# Designing a minibinder against a phosphoglycolate phosphatase

A protein surface that mixes nonpolar side chains with acidic and other polar groups poses a chemical problem: a binder must cover the nonpolar parts without leaving the polar ones stripped of water and short of partners. The site considered here, on phosphoglycolate phosphatase from Alphaproteobacteria, is such a surface. All structures and changes in binding described below come from computation, and none is a laboratory measurement.

Target sequence: MSKPSEYKAVLFDKDGTLFSFTATWGTFCDRMISHLASTDETLKDRLAETVGYDRHAGQFKTGSLIVSASAGEVDEAWADLAPNHDLAAVETLTRQELNSLPLVPTCDLNKVMGMLKAQGLKLGVTTNDYEQGAISQLAEAEVTSLFDFVCGSDSGYGRKPGPGMIHGFCELNGLTPDEVIFVGDSTHDMHCGRNAGAGLCVGVLTGPATRTELETTANIVLSSVAQLPDFLLNHTSGE

Starting binder, 73 residues: SEELRREEVELERDGKRYLVKFRQFRMSKGGIWAQVKAFEILPDGSLKQVAFALYDDEAARDVELAVERILNK

Predicted starting complex, target first:
């Protein structure tokens, strides 16, 4: 539902929103399970199940250790099941795979961000990761100059679900929170948008949260960021 | 990304004093980008951030161009 005033900006979460959580962490799980189980399909299923990963759908279950736990907890769960690998061997493989883990954009970021900028919107990125890492990831995706704001947990605006990142963006750009659309893939993103007074809180399904979980606090849930330009044209102009 | 260069430029424009911080980086693919932050220097000497920009074009290599662009945002 559009608001009486025009939206002037979109702020995005990074992980699960601009970059696919599932494609990245699904790849990690698939590789680790292959290392630990080789061709033993029964063991592959058990390794996936113990960390809450559906390896046939490439999806994560609620409560997945990959989503919520430390790397150490994941390593221990796998070491308990893998007959040919002790904990130290699992830890070594995990570190190796984390170092080569691909970043998978959720869409053609240049095209989608370009469409939003063509609608006159300022764009920003928020993350509970550190600022420099987020900027480096955007640079590797070749979309750095499209964003008017990037902040992380170390940027001086606090962490999500606190409202500080959205308020900081607004202050720098002469905006009020009700002129901002906040887009994220998690319930703490939706709470961040609500806590800040964002004009529209958009949940996306490219992270680990389900539609049902996001609908408790999001105004709208979309399949991905790629749907946002058309959504805004159809729901914030005309009727 | 590897940080290559860091510059700070203090200047006055339209009766206000500014500090612009420029940081240049090299991407793993070999391209260059810059992070630029502008601060107003208030009468009491404190800094208030007034602008942020990321450049991956000519302004990523040219501090004077980056300063001009960010202060005209």
């Amino acid at each position: 539902m559009s608001k009486p005033s025009e939206y002037k900006a979109v702020l995005f979460d990074k992980d699960g929103t601009l970059f696919s959580f599932t494609a990245t962490w699904g790849t990690f799980c698939d590789r680790m399970i292959s290392h630990l189980a080789s061709t033993d399909e029964t063991l592959k299923d058990r390794l996936a199940e113990t960390v809450g990963y559906d390896r046939h759908a490439g999806q994560f279950k609620t409560g997945s250790l990959i989503v919520s736990a430390s790397a150490g907890e994941v390593d221990e769960a796998w070491a308990d099941l893998a007959p040919n690998h002790d904990l130290a061997a699992v830890e070594t493989l995990t570190r190796q795979e984390l170092n080569s883990l691909p970043l998978v954009p959720t869409c053609d970021l240049n095209k989608v961000m370009g469409m939003l900028k063509a609608q006159g919107l300022k764009l920003g990125v928020t993350t509970n990761d550190y600022e420099q890492g987020a900027i480096s990831q955007l640079a590797e995706a070749e979309v750095t100059s499209l964003f008017d704001f990037v902040c992380g947990s170390d940027s001086g605006y606090g962490r999500k679900p606190g409202p500080g990142m959205i308020h900081g963006f607004c202050e720098l750009n002469g905006l009020t929170p009700d002129e901002v659309i906040f887009v994220g893939d998690s319930t703490h993103d939706m709470h961040c948008g609500r806590n800040a007074g964002a004009g529209l809180c958009v949940g996306v399904l490219t992270g680990p949260a389900t539609r049902t979980e996001l609908e408790t606090t999001a105004n709208i849930v979309l399949s991905s960021v790629a749907q946002l330009p058309d959504f805004l044209l159809n729901h914030t102009s005309g009727e | 990304s590897e940080e290559l260069r860091r510059e700070e430029v203090e200047l006055e424009r339209d009766g206000k004093r500014y500090l612009v911080k420029f940081r240049q980086f090299r991407m793993s693919k070999g391209g260059i980008w810059a992070q630029v932050k502008a601060f107003e220097i208030l009468p009491d000497g404190s800094l208030k951030q007034v602008a942020f920009a990321l450049y991956d074009d000519e302004a990523a290599r040219d501090v004077e161009l980056a300063v001009e662009r960010i202060l005209n945002k």

The binder lays its β-strands against a target helix bearing Glu131, Gln132, Ile135, Ala139 and Glu140, and reaches a nearby target strand at Phe149 and Val150. Each trial edits the working design, meaning the best binder so far. Edited residues always belong to the binder.

## Trial 1: Lys48Pro and Asp56Asn

Together, Lys48Pro and Asp56Asn are expected to reduce affinity. In the working design, Lys48 only grazes the target's Glu171, while Asp56 hydrogen-bonds to the target's Ser145. The variant cannot be placed reliably, so its contacts are unknown. Proline may disturb the strand, and neutral asparagine may accept a hydrogen bond less well than aspartate, but the effects cannot be separated. Neither edit is kept.

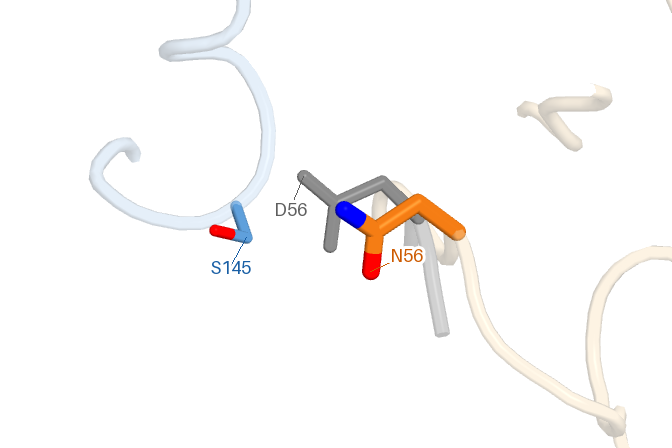
Asp56Asn beside the target's Ser145, with the old side chain gray, the new one orange and target residues blue. Here and below, any dashes link polar atoms that lie close in one sampled model; only those that persist from model to model count as bonds in the text.

## Trial 2: Ser1Asp and Phe52His

Computed binding goes down with Ser1Asp and Phe52His. Ser1 brushes the target's Ser136 and Glu140, and Phe52 rests against the target's Asp148, Phe149 and Val150. No dependable model of the new complex emerges. Aspartate might repel Glu140, or the more polar histidine might suit the largely nonpolar patch poorly. Both edits are dropped.

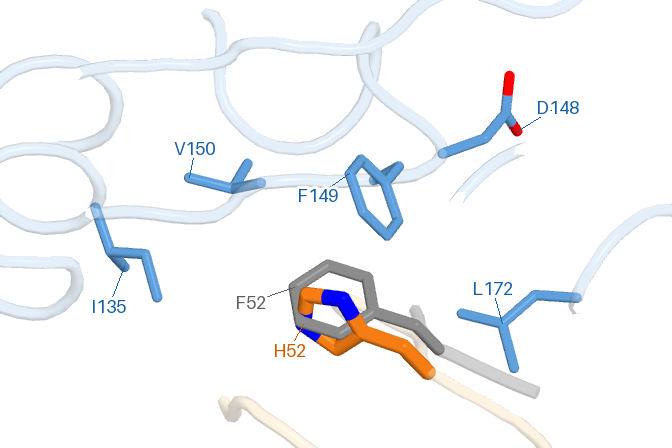
Phe52His with target residues Ile135, Asp148, Phe149, Val150 and Leu172.

## Trial 3: Arg23Gln

Arg23Gln leaves computed binding about level. Arginine hydrogen-bonds to the target's Gln132. Glutamine could do likewise in principle, but the variant's position is too uncertain to tell. The long, charged side chain appears dispensable, though with no gain the working design retains it.

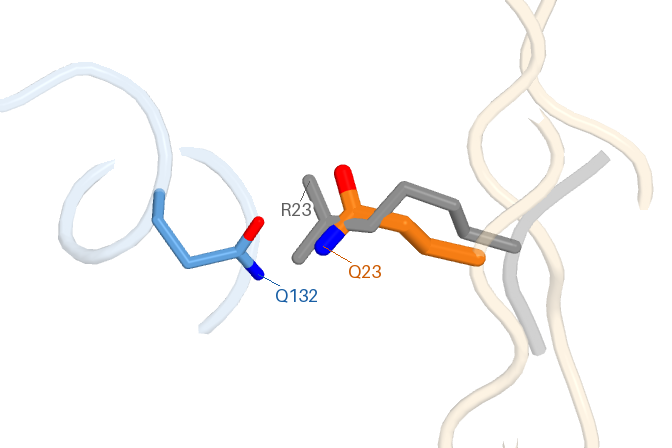
Arg23Gln near the target's Gln132.

## Trial 4: Ser1Arg and Trp33Leu

The pair Ser1Arg and Trp33Leu is expected to reduce affinity. Ser1 makes only glancing contact, whereas Trp33 covers Ile135 and Ala139 on the target helix. Leucine may be too small to replace that ring, but the variant has no trustworthy placement and the arginine could also contribute. Neither edit is adopted.

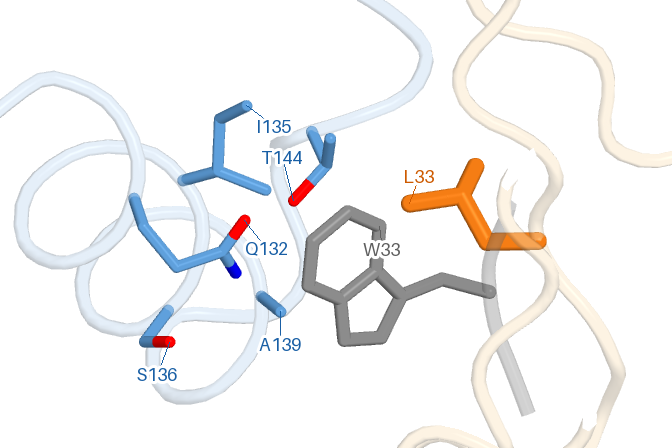
Trp33Leu with target residues Gln132, Ile135, Ser136, Ala139 and Thr144.

## Trial 5: Phe25Trp and Lys73Leu

With Phe25Trp and Lys73Leu, computed binding hardly moves. The ring at position 25 shifts from the target's Gln132 to its Ile135. Leu73 gives up the lysine's salt bridge to the target's Asp148 and finds no lasting contact, while the binder's Gln49 gains a hydrogen bond to the target's Tyr157. These changes may cancel, or each may matter little. The working design stays as it is.

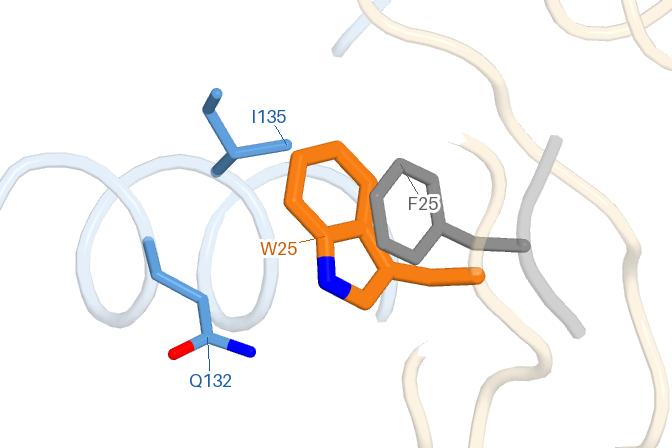
Phe25Trp beside the target's Gln132 and Ile135.

## Trial 6: Gln49Lys

Gln49Lys is expected to reduce affinity. Glutamine lies against the target's Leu172, and the lysine variant settles into no reliable arrangement. A charge may be harder to accommodate than a neutral amide beside this nonpolar side chain. Gln49 stays.

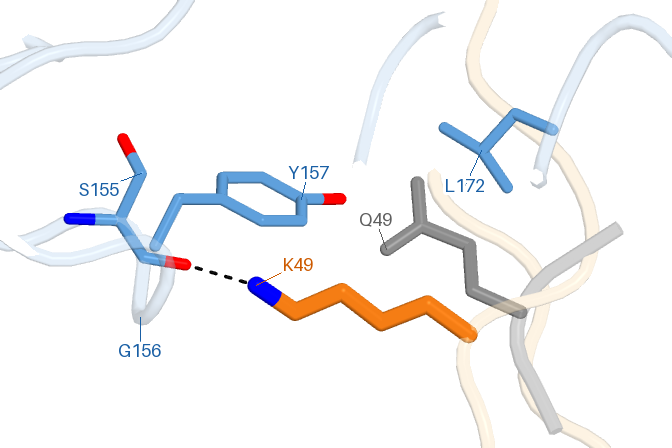
Gln49Lys with target residues Ser155, Gly156, Tyr157 and Leu172.

## Trial 7: Lys37Glu

Computed binding is essentially unchanged by Lys37Glu. Lysine forms a salt bridge with the target's Glu131, so reversing its charge would ordinarily be costly. The variant's placement is uncertain, and the known contacts do not explain the tolerance. The edit is not carried forward.

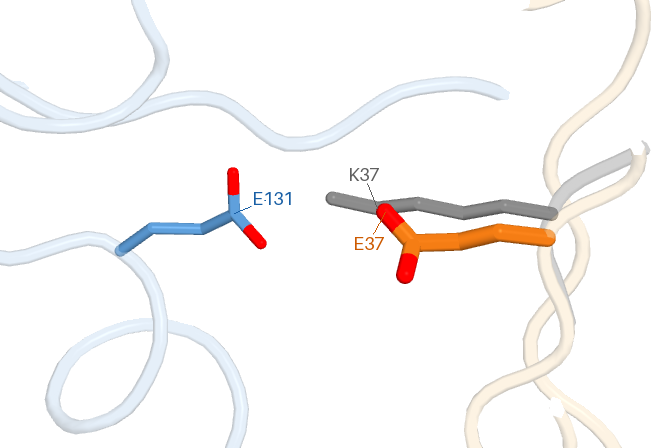
Lys37Glu near the target's Glu131.

## Trial 8: Lys37Leu

Lys37Leu sends computed binding down. Leucine cannot form the salt bridge to the target's Glu131, and again the complex is poorly defined. Yet losing that bridge is an insufficient explanation, because glutamate is tolerated here. The position may instead prefer a polar, well-hydrated side chain of either charge. Lys37 remains.

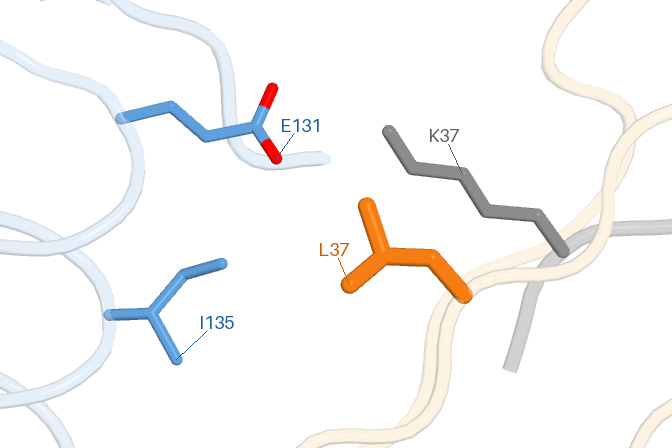
Lys37Leu with the target's Glu131 and Ile135.

## Trial 9: Met27Asn

Met27Asn is expected to enhance affinity greatly. Methionine simply leans on the target's Ala139. Asparagine preserves that contact and adds a hydrogen bond to the backbone of the same residue. Near the end of a helix, backbone carbonyls often lack partners, and a short amide side chain is well suited to supply one. This probably accounts for the gain, and Asn27 enters the working design.

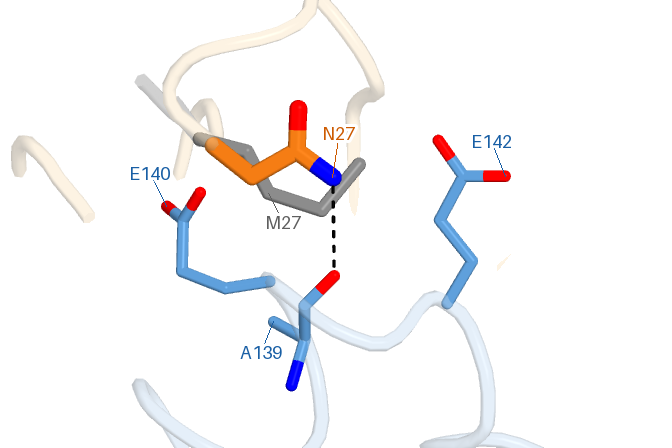
Met27Asn with target residues Ala139, Glu140 and Glu142.

## Trial 10: Ser28Thr

Ser28Thr makes no appreciable difference to computed binding. Both residues hydrogen-bond to the target's Glu140 through backbone and side chain. Threonine, with its extra methyl group, also presses against that glutamate, apparently to little benefit. Ser28 is retained.

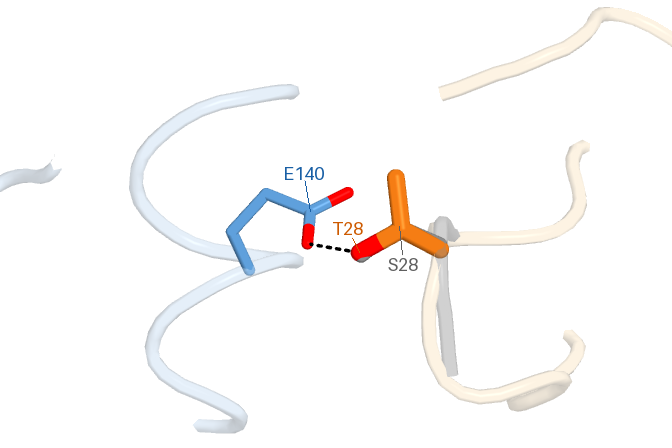
Ser28Thr beside the target's Glu140.

## Trial 11: Gly31Lys and Gln35Lys

Computed binding goes up when Gly31Lys is combined with Gln35Lys. Gly31 has no persistent contact, and its replacement just reaches the target's Glu142. At position 35, a hydrogen bond to the target's Glu131 becomes a salt bridge, a hydrogen bond to the target's Gln132 appears, and contact with the target's Ile135 persists. Lysine fits such mixed surroundings because it carries its charge at the end of a hydrocarbon chain.

Elsewhere, the binder's Lys29 gains a salt bridge to the target's Glu142, and the binder's Arg23 loses its hydrogen bond to the target's Gln132. Better charge matching is a plausible cause of the improvement, although neither edit can be credited alone. Both are kept.

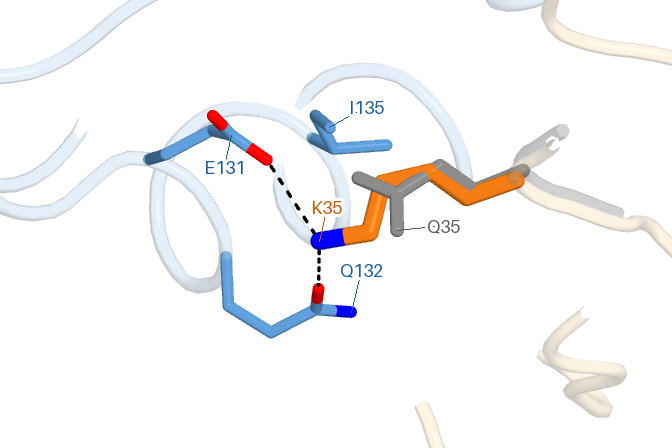
Gln35Lys with target residues Glu131, Gln132 and Ile135.

## Trial 12: Leu54Phe

Leu54Phe is expected to reduce affinity sharply. Leucine nestles against the target's Ile135 and Thr144, whereas the variant yields no credible complex. Since both side chains are nonpolar, the likely difficulty is shape: a larger, rigid ring may not fit this space. Leu54 stays.

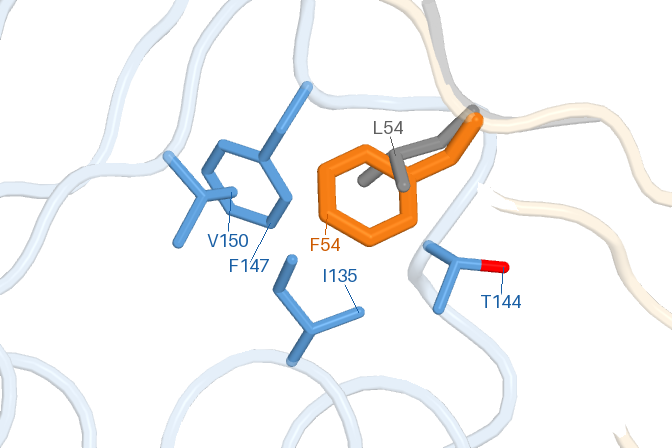
Leu54Phe, overlaid on the earlier design's pose, with target residues Ile135, Thr144, Phe147 and Val150.

## Trial 13: Trp33Tyr

With Trp33Tyr, computed binding goes up. Tyrosine still covers the target's Ile135 and Ala139, and it adds a hydrogen bond to the target's Gln132. The binder's Ser1 also settles against the target's Ser136 and hydrogen-bonds to it. An aromatic ring with a polar tip seems to suit this position, a reading consistent with the decline in the earlier pair containing leucine. Tyr33 joins the working design.

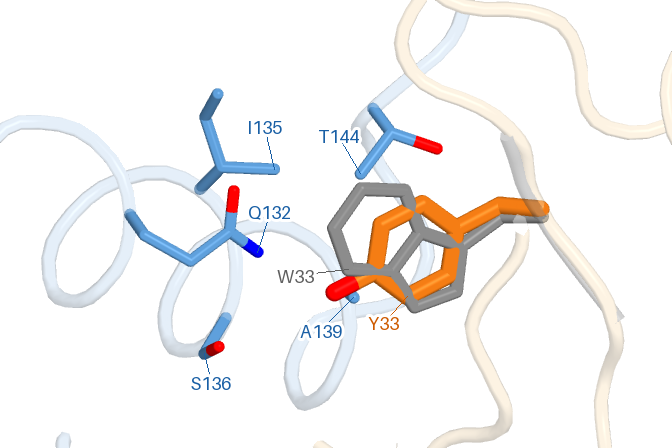
Trp33Tyr with target residues Gln132, Ile135, Ser136, Ala139 and Thr144.

## Trial 14: Asp56Phe

Computed binding goes down steeply with Asp56Phe. Phenylalanine cannot reproduce the aspartate's hydrogen bond to the target's Ser145, and its bulk may crowd the loop, though the variant's arrangement is unresolved. Taken with the earlier pair containing asparagine, this suggests that a small, charged acceptor suits the position. Asp56 is retained.

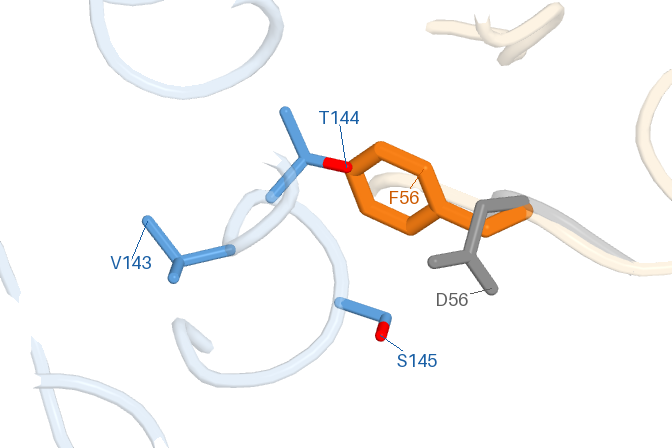
Asp56Phe, overlaid on the earlier design's pose, with target residues Val143, Thr144 and Ser145.

## Trial 15: Ala51Asp

Ala51Asp is expected to reduce affinity by a wide margin. Alanine makes only light contact with the target's Leu172, and the variant cannot be positioned with confidence. Aspartate may place a poorly hydrated charge against that leucine, or destabilize the binder's strand. The edit is discarded.

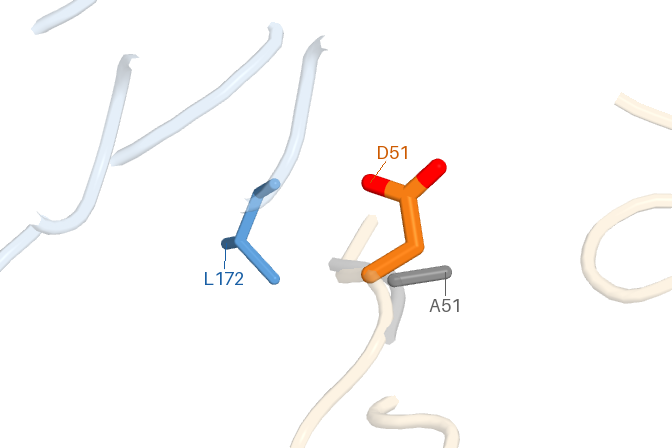
Ala51Asp, overlaid on the earlier design's pose, beside the target's Leu172.

## The resulting design and what the target favors

The best design carries Met27Asn, Gly31Lys, Trp33Tyr and Gln35Lys. Its predicted binding is far better than that of the starting binder, and its interface is modelled with confidence.

Final sequence: SEELRREEVELERDGKRYLVKFRQFRNSKGKIYAKVKAFEILPDGSLKQVAFALYDDEAARDVELAVERILNK

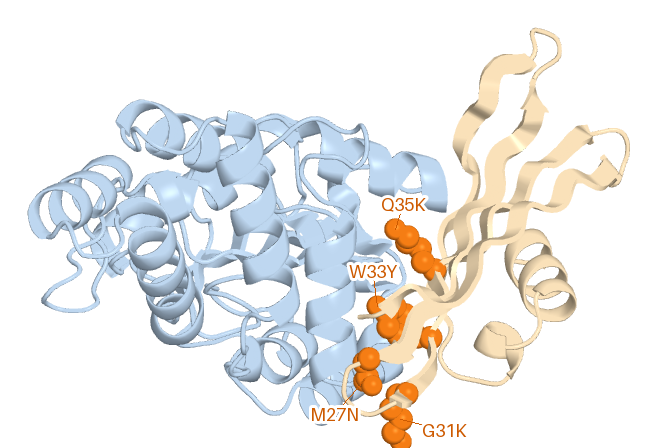
The final complex, with the target pale blue, the binder pale orange and side chains that differ from the start shown as orange spheres.

The predictions favor nonpolar packing combined with well-placed polar groups. Along the target helix, the binder benefits from a short amide at position 27, bonded to the backbone of the target's Ala139, and from tyrosine at 33, which covers the target's Ile135 and Ala139 while reaching its Gln132. Lysines at binder positions 31 and 35, near the target's Glu142 and Glu131 respectively, are favored as a pair. Serine or threonine at binder position 28 serves the target's Glu140.

Beyond the helix, the predictions support keeping the binder's Leu54 against the target's Ile135 and Thr144, and its Asp56 beside the target's Ser145. The binder's Phe52, on the target's Phe149 and Val150, also looks worth keeping, although it is never varied alone. The changes to avoid in the binder are bulky rings at 54 and 56, leucine at 37, and lysine at 49 or aspartate at 51, both near the target's nonpolar Leu172.